A surface that mixes greasy side chains with charges of both signs poses a double problem: a binder must cover the nonpolar part without stranding a charge or facing it with one of the same sign. The mostly helical site considered here, on the CRISPR-associated endoribonuclease Cas2 from a Thermoplasmatota archaeon, was such a surface. The binder was an antibody Fv. All structures and outcomes were predicted, and none was tested by experiment.

Target sequence: MYVVVVYDADSHEREIIRAILMRRLHWIQNSVFAGEVTQVAAKDLRDSLTKFVQESKVTFWMFDRKPDTFQIGTQDDEESIFM

Starting design: VH: QVQLPESGPRLVKPSETLSLTCSVSGESISGVLIFWTWIRQHPGKGLEWIGNILFARRTNYSPSLKTRLTISIDTSKNQFYLRLNSATAADTAVYYCARWGEIFPDDDEPDEDFNVWGQGTTVTVSS VL: DIVMTQSPLSLPVTPGEPASISCRSSQSLLRSDGKSDLDWYLQKPGQSPQLLIYLGSNRFSGVPDRFSGSGSGTYFTLKISRVEAEDVGVYYCMQNRNPRFTFGQGTKVEIK

Here is the predicted structure of the unmutated complex.
Amino acid sequence: MYVVVVYDADSHEREIIRAILMRRLHWIQNSVFAGEVTQVAAKDLRDSLTKFVQESKVTFWMFDRKPDTFQIGTQDDEESIFM
Amino acid sequence: QVQLPESGPRLVKPSETLSLTCSVSGESISGVLIFWTWIRQHPGKGLEWIGNILFARRTNYSPSLKTRLTISIDTSKNQFYLRLNSATAADTAVYYCARWGEIFPDDDEPDEDFNVWGQGTTVTVSS
Amino acid sequence: DIVMTQSPLSLPVTPGEPASISCRSSQSLLRSDGKSDLDWYLQKPGQSPQLLIYLGSNRFSGVPDRFSGSGSGTYFTLKISRVEAEDVGVYYCMQNRNPRFTFGQGTKVEIK
Repeated sequence: MYVVVVYDADSHEREIIRAILMRRLHWIQNSVFAGEVTQVAAKDLRDSLTKFVQESKVTFWMFDRKPDTFQIGTQDDEESIFM
Repeated sequence: QVQLPESGPRLVKPSETLSLTCSVSGESISGVLIFWTWIRQHPGKGLEWIGNILFARRTNYSPSLKTRLTISIDTSKNQFYLRLNSATAADTAVYYCARWGEIFPDDDEPDEDFNVWGQGTTVTVSS
Repeated sequence: DIVMTQSPLSLPVTPGEPASISCRSSQSLLRSDGKSDLDWYLQKPGQSPQLLIYLGSNRFSGVPDRFSGSGSGTYFTLKISRVEAEDVGVYYCMQNRNPRFTFGQGTKVEIK
């Protein structure tokens, strides 16, 4: 499955959320991570965030396959486009 | 190897603040997914979790103590602290600090330092 | 908060015999990977607690293989296949499923 995670982080939780999401997903842009994961890996991510996150909002968009995606703007992280 | 000596006054007068320091050696206290933890043990009784702090200064407190409790961290000194206001004789205990690191499903084996306890320090609250 | 309940609270043992301690949680400790967020600690007389078992069943480095943890979800067992004199002390279960950790009451193991 393909997962996109978008979050609105409390300042004390931002680095915690990033550290958890980076284990399985790719940084796309500020507060956005995405990637191809198994259902088990997606459950592991939700489980970890539930344990460590108390004051932020974290939203998972889950798809059977990667949606058509295009990016407007130029930032120096090519991996966010090709991964 | 990680070590967590506790320090602070061993005698505290009632109504005063109980203040303890945990000094972390062998690693930086700046690790992201580590619970820096305070635990106490009353004479002849079991272990009681007091609270913890993560590097991002996210705290969790025991509900029974939370109105009197502050846990804080100083990364420049590599220390974290316990402050318990309005001490009473019921706060007399051995106080431990401990390191508890998260274990993720994709980890093979945790480091030997993922769980480390200090030696404990006895604090007596009496007139 | 998650309440942890141990049984028995006192366990006199004969060296060489097996011993068993149970721990029950008020909520599931089950993780998505099938492990449980449950530790077992031993506090020997005059010492700090030491970790024996983590994730419900994993033996910590240096812990003798006579110690084993089993169970899942809400019910857990620590077994000592052959008790030795050095195994005396107080055994605690602890949950770390919730960031507000909680201990069981402890089980005092002593030689008869």

H: and L: mark the antibody's heavy and light chains, and unprefixed residues belong to the target. Numbering runs sequentially along each chain. Each trial mutated the incumbent, the best design so far, and was compared with it.

At the start, H:L33, H:F35 and H:L54 gathered around the target's F52, with H:L33 also reaching I16 and I20. Salt bridges to E13, R23, D47, K51 and E55 surrounded this patch.

Trial 1, L:D33T in CDR-L1, came out behind in the prediction. The aspartate had only grazed D44, whereas threonine packed against V40 and D44. Removing an acid near another acid seemed reasonable, and L:R31 gained a salt bridge to D44. However, L:S32 shifted its hydrogen bond from D44 to D47 and L:D37 lost its bridge to K51, which may have outweighed the gains.

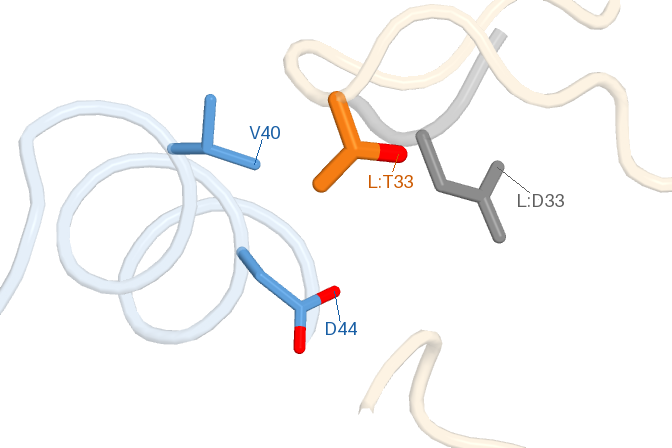
L:D33T beside V40 and D44, with the old side chain gray, the new one orange and target residues blue. Here and below, any dashes link polar atoms that lie close in one sampled model; the text follows the consensus of the predictions, so the two can differ.

Trial 2 combined H:L54F/L:R97S, and the predicted effect was strongly negative. In CDR-H2, the leucine had rested on F52; in CDR-L3, the arginine had paired with D47. The mutant could not be docked with confidence, so added bulk and lost charge were both suspects.

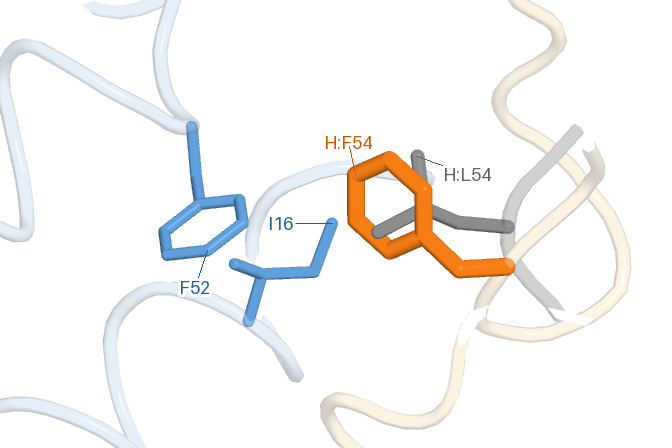
H:L54F with the target's I16 and F52.

In trial 3, L:R31G underperformed badly in silico. This CDR-L1 arginine had hardly met D47, yet no reliable complex emerged without it. So slight a contact did not explain the result; glycine may have loosened the loop or removed useful positive charge near the target's acids.

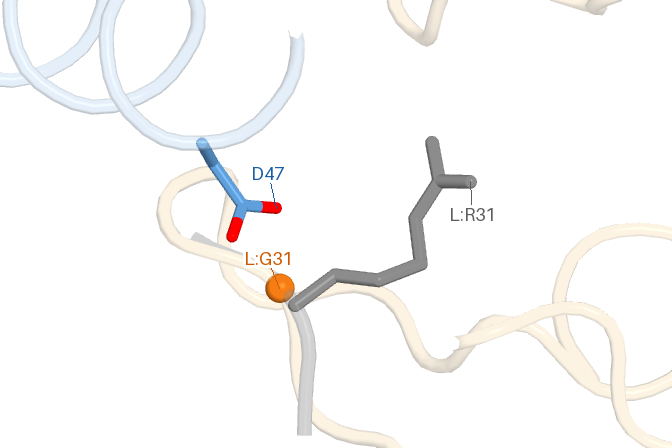
L:R31G near the target's D47.

Trial 4's L:R97V was expected to hurt, and the binding mode became uncertain. Valine could supply neither the reach nor the charge for the bridge to D47, suggesting that this pairing helped hold the light chain in place.

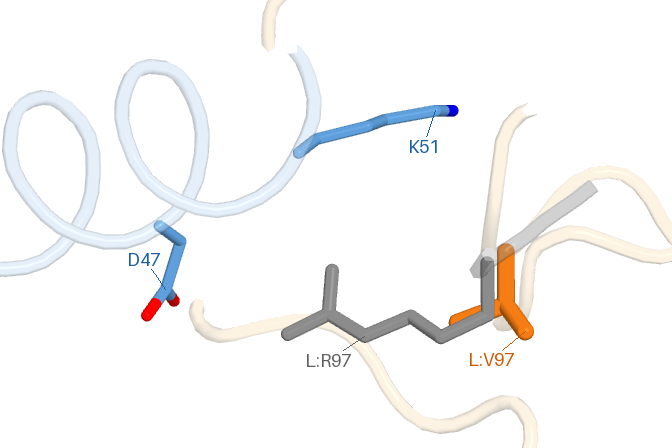
L:R97V with the target's D47 and K51.

Trial 5 introduced H:D108L in CDR-H3, which was predicted to be advantageous. Neither side chain made a lasting target contact, although H:A56 now packed on I16. Any benefit was probably indirect, perhaps through the shape or charge of this very acidic loop. The mutant became the incumbent.

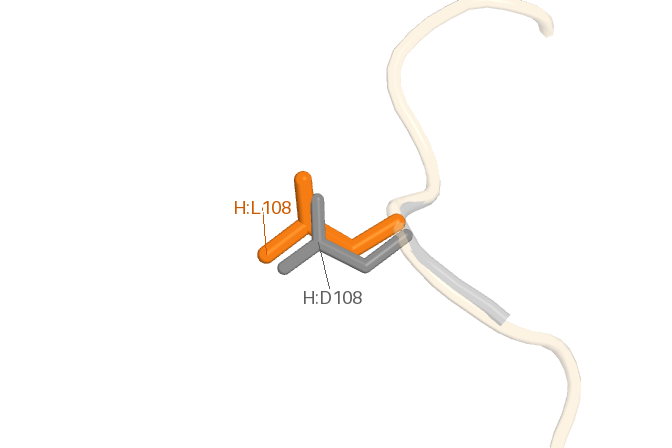
H:D108L, with no target residue close enough to draw.

H:F104L/H:P105R, in trial 6, came out far behind in the prediction. These CDR-H3 residues had lain across the site, phenylalanine on I20 and R23 and proline on D44, and their replacement left no trustworthy pose. Losing the aromatic surface, the proline's rigidity or both could have been responsible.

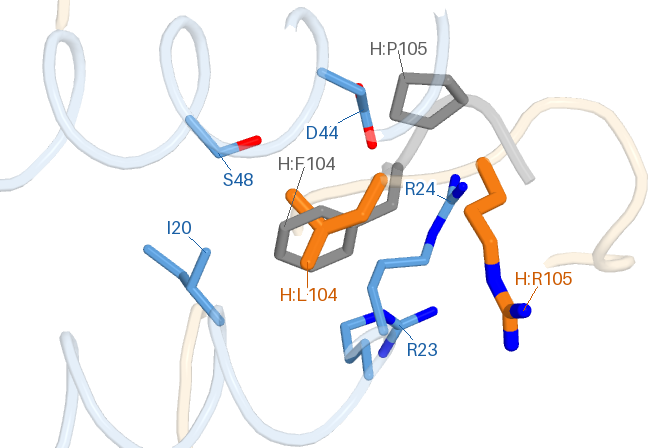
H:F104L/H:P105R with I20, R23, R24, D44 and S48.

For trial 7, H:F55R in CDR-H2, the predicted effect was positive. Phenylalanine had merely brushed E15, but arginine formed a salt bridge with it, and H:V32 settled against the same glutamate. Giving this acid a charged partner plausibly explained the gain, and the mutation was carried forward.

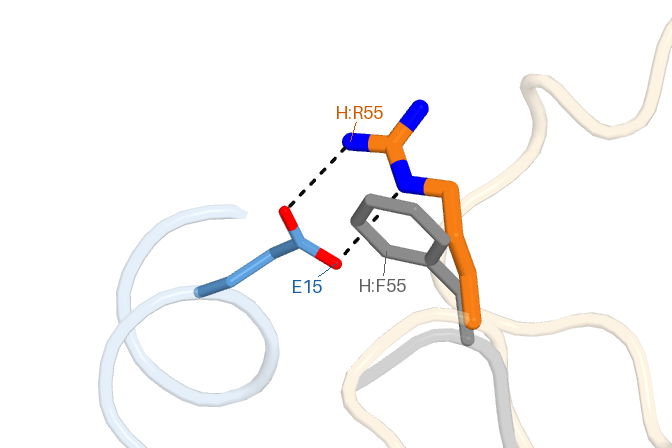
H:F55R beside the target's E15.

Trial 8, H:D106P in CDR-H3, was predicted to be severely damaging. The aspartate had bridged both R23 and R24, whereas the uncharged proline packed on D44. H:D107 also lost its bridge to R23, H:P105 left D44 and H:L33 left I16. Proline probably distorted the loop as well as removing its charge pairing.

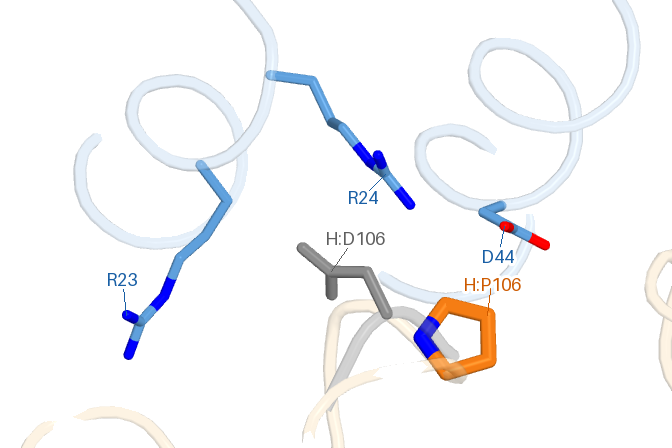
H:D106P with the target's R23, R24 and D44.

In trial 9, H:R55P underperformed in silico. Proline gave up the bridge to E15 and found no stable contact of its own. H:N60 lost a hydrogen bond to Q54, and new packing of H:F104 on S48 apparently did not compensate.

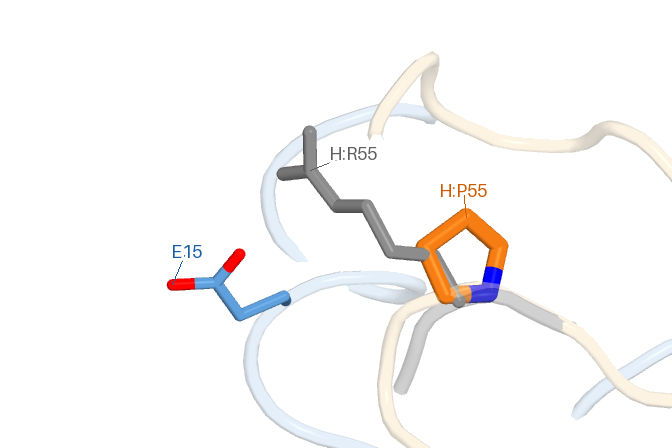
H:R55P near the target's E15.

Trial 10 made H:L54Y, which was expected to hurt greatly. Leucine's contact with F52 gave way to a complex that could not be modelled reliably. Together with trial 2, this suggested too little room for an aromatic ring, although only tyrosine was tested alone.

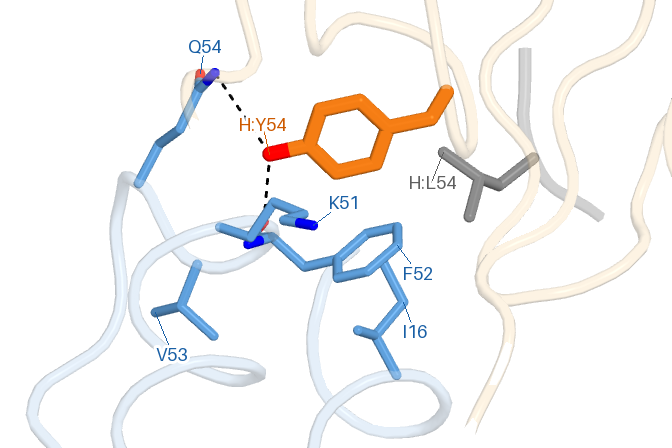
H:L54Y with I16, K51, F52, V53 and Q54.

The predicted effect of H:F35K/L:S32R, in trial 11, was heavily negative. In CDR-H1, lysine scarcely reached F52, where phenylalanine had packed. In CDR-L1, arginine gained a bridge to D47 but gave up serine's hydrogen bond to D44 and approached the like-charged R46. H:D106 also ended up near the acidic D44. Weaker nonpolar packing and charge repulsion were both plausible causes, and neither mutation could be blamed alone.

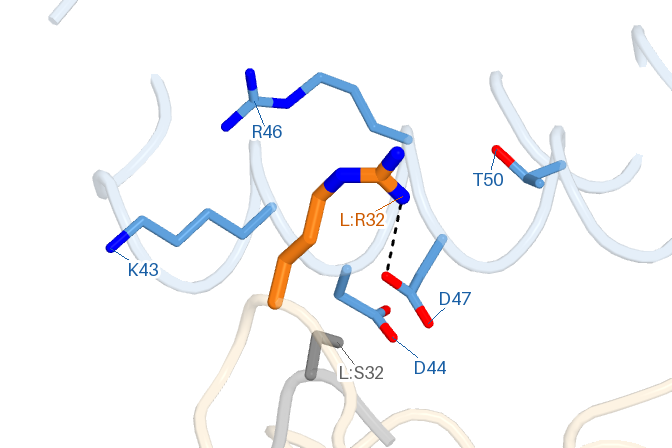
L:S32R with K43, D44, R46, D47 and T50.

Trial 12's H:R55Y came out behind in the prediction. Like the original phenylalanine, tyrosine only skimmed E15, and H:V32 lost its packing on A19. Arginine had now beaten two aromatics and proline here, consistent with a preference for positive charge.

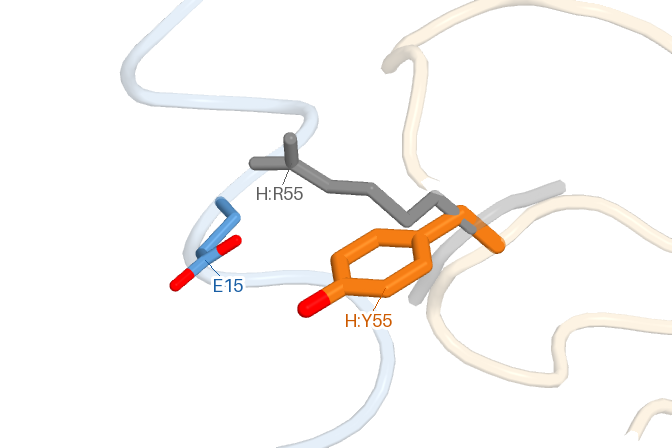
H:R55Y beside the target's E15.

H:D106S, in trial 13, was predicted to be damaging, though less so than proline. Serine kept a hydrogen bond to R23 in place of the bridges to R23 and R24, while H:F104 slipped off I20. A neutral polar group seemed only a partial substitute for the carboxylate.

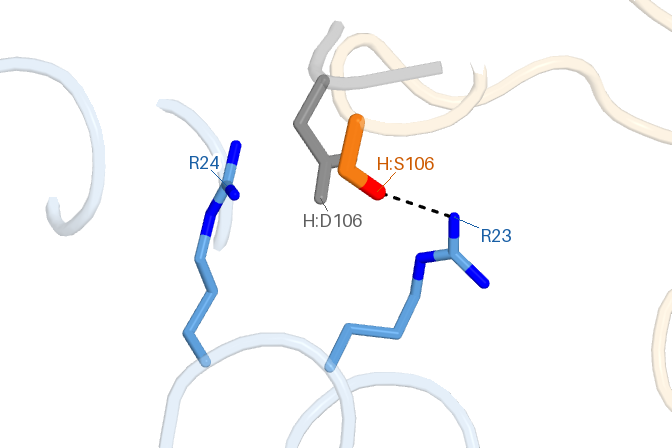
H:D106S with the target's R23 and R24.

Trial 14 paired H:F104W/H:P105Y and underperformed in silico. Tryptophan kept I20 and R23 and spread onto D44, L45 and S48, while tyrosine lay on V40 instead of D44. Yet H:L33 lost packing on I16, H:E102 on K51 and H:D106 on R24, and L:D33 drew near the like-charged D44. The larger pair may have won local contact at the expense of the overall fit.

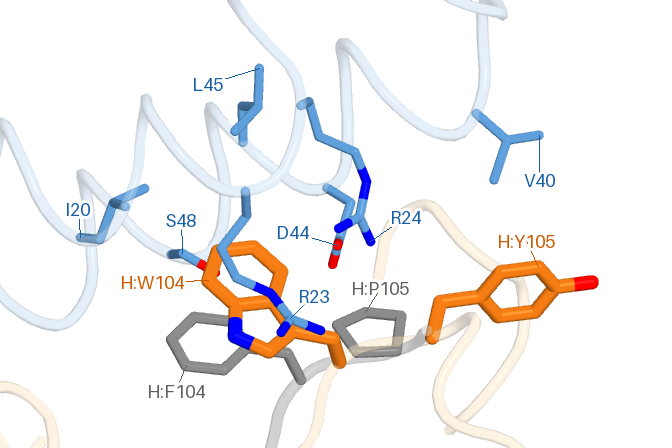
H:F104W/H:P105Y with I20, R23, R24, V40, D44, L45 and S48.

Trial 15, H:W100Y/H:E109S in CDR-H3, was expected to help. Neither position engaged the target steadily before or after, although H:L54 gained packing on I16. The contacts offered little explanation, and credit could not be divided between the smaller ring and the lost acid. Both mutations entered the incumbent.

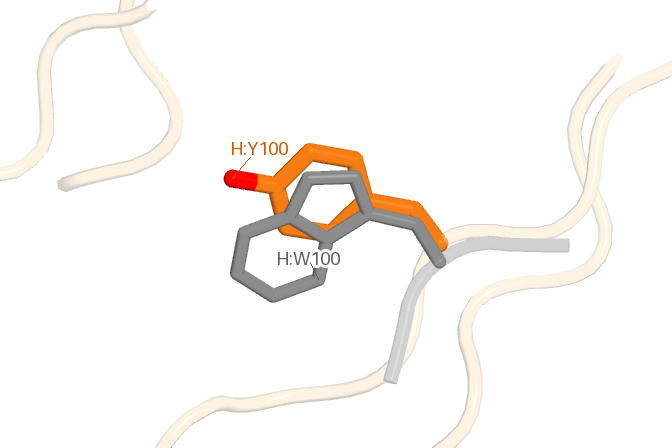
H:W100Y, with no target residue near enough to show.

In trial 16, H:E102S was predicted to be highly damaging. This CDR-H3 glutamate had bridged K51 while packing against K51 and F52. Short, neutral serine was poorly suited to either job, which may explain why no dependable pose was found.

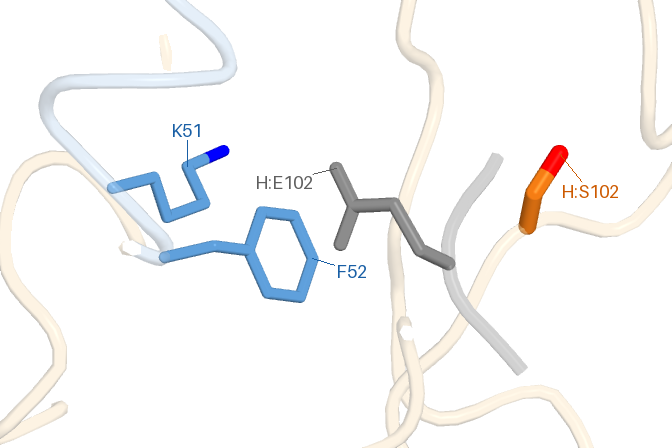
H:E102S with the target's K51 and F52.

The best design overall was therefore that of trial 15, carrying H:F55R/H:W100Y/H:D108L/H:E109S. It came out far ahead of the start in the prediction, with a confidently modelled interface.

Final design: VH: QVQLPESGPRLVKPSETLSLTCSVSGESISGVLIFWTWIRQHPGKGLEWIGNILRARRTNYSPSLKTRLTISIDTSKNQFYLRLNSATAADTAVYYCARYGEIFPDDLSPDEDFNVWGQGTTVTVSS VL: DIVMTQSPLSLPVTPGEPASISCRSSQSLLRSDGKSDLDWYLQKPGQSPQLLIYLGSNRFSGVPDRFSGSGSGTYFTLKISRVEAEDVGVYYCMQNRNPRFTFGQGTKVEIK

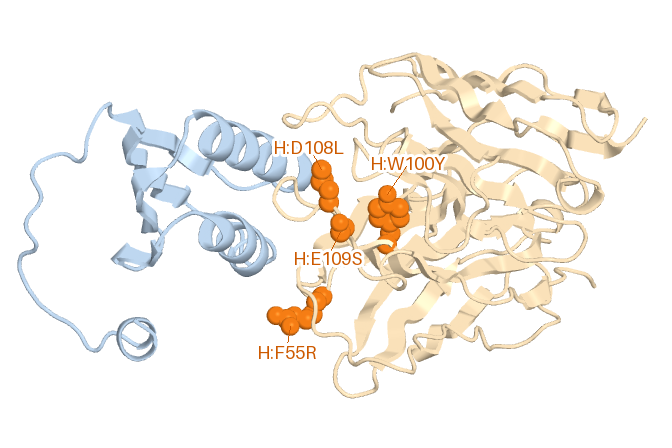
The final complex, with the target pale blue, the binder pale orange and side chains that differ from the start as orange spheres.

The predictions favored a snug nonpolar core over the target's I16, A19, I20 and F52, supplied by H:V32, H:L33, H:F35, H:L54 and H:F104, with H:P105 beside D44. Around it they favored matched charges: arginine at H:55 for E15 and at L:97 for D47, glutamate at H:102 for K51, and aspartate at H:106 for R23 and R24. H:R58 with E13, L:D37 with K51 and L:S32 with D44 also featured in the final model, though none was tested alone.

The predictions disfavored aromatic bulk at H:54, proline at H:55 or H:106, neutral replacements for those matched charges, and either paired change at H:104 and H:105. L:R31 and L:D33 were best retained despite their faint contacts. Away from the target, CDR-H3 had room for change, and both favored variants there removed an acid that had no steady target partner.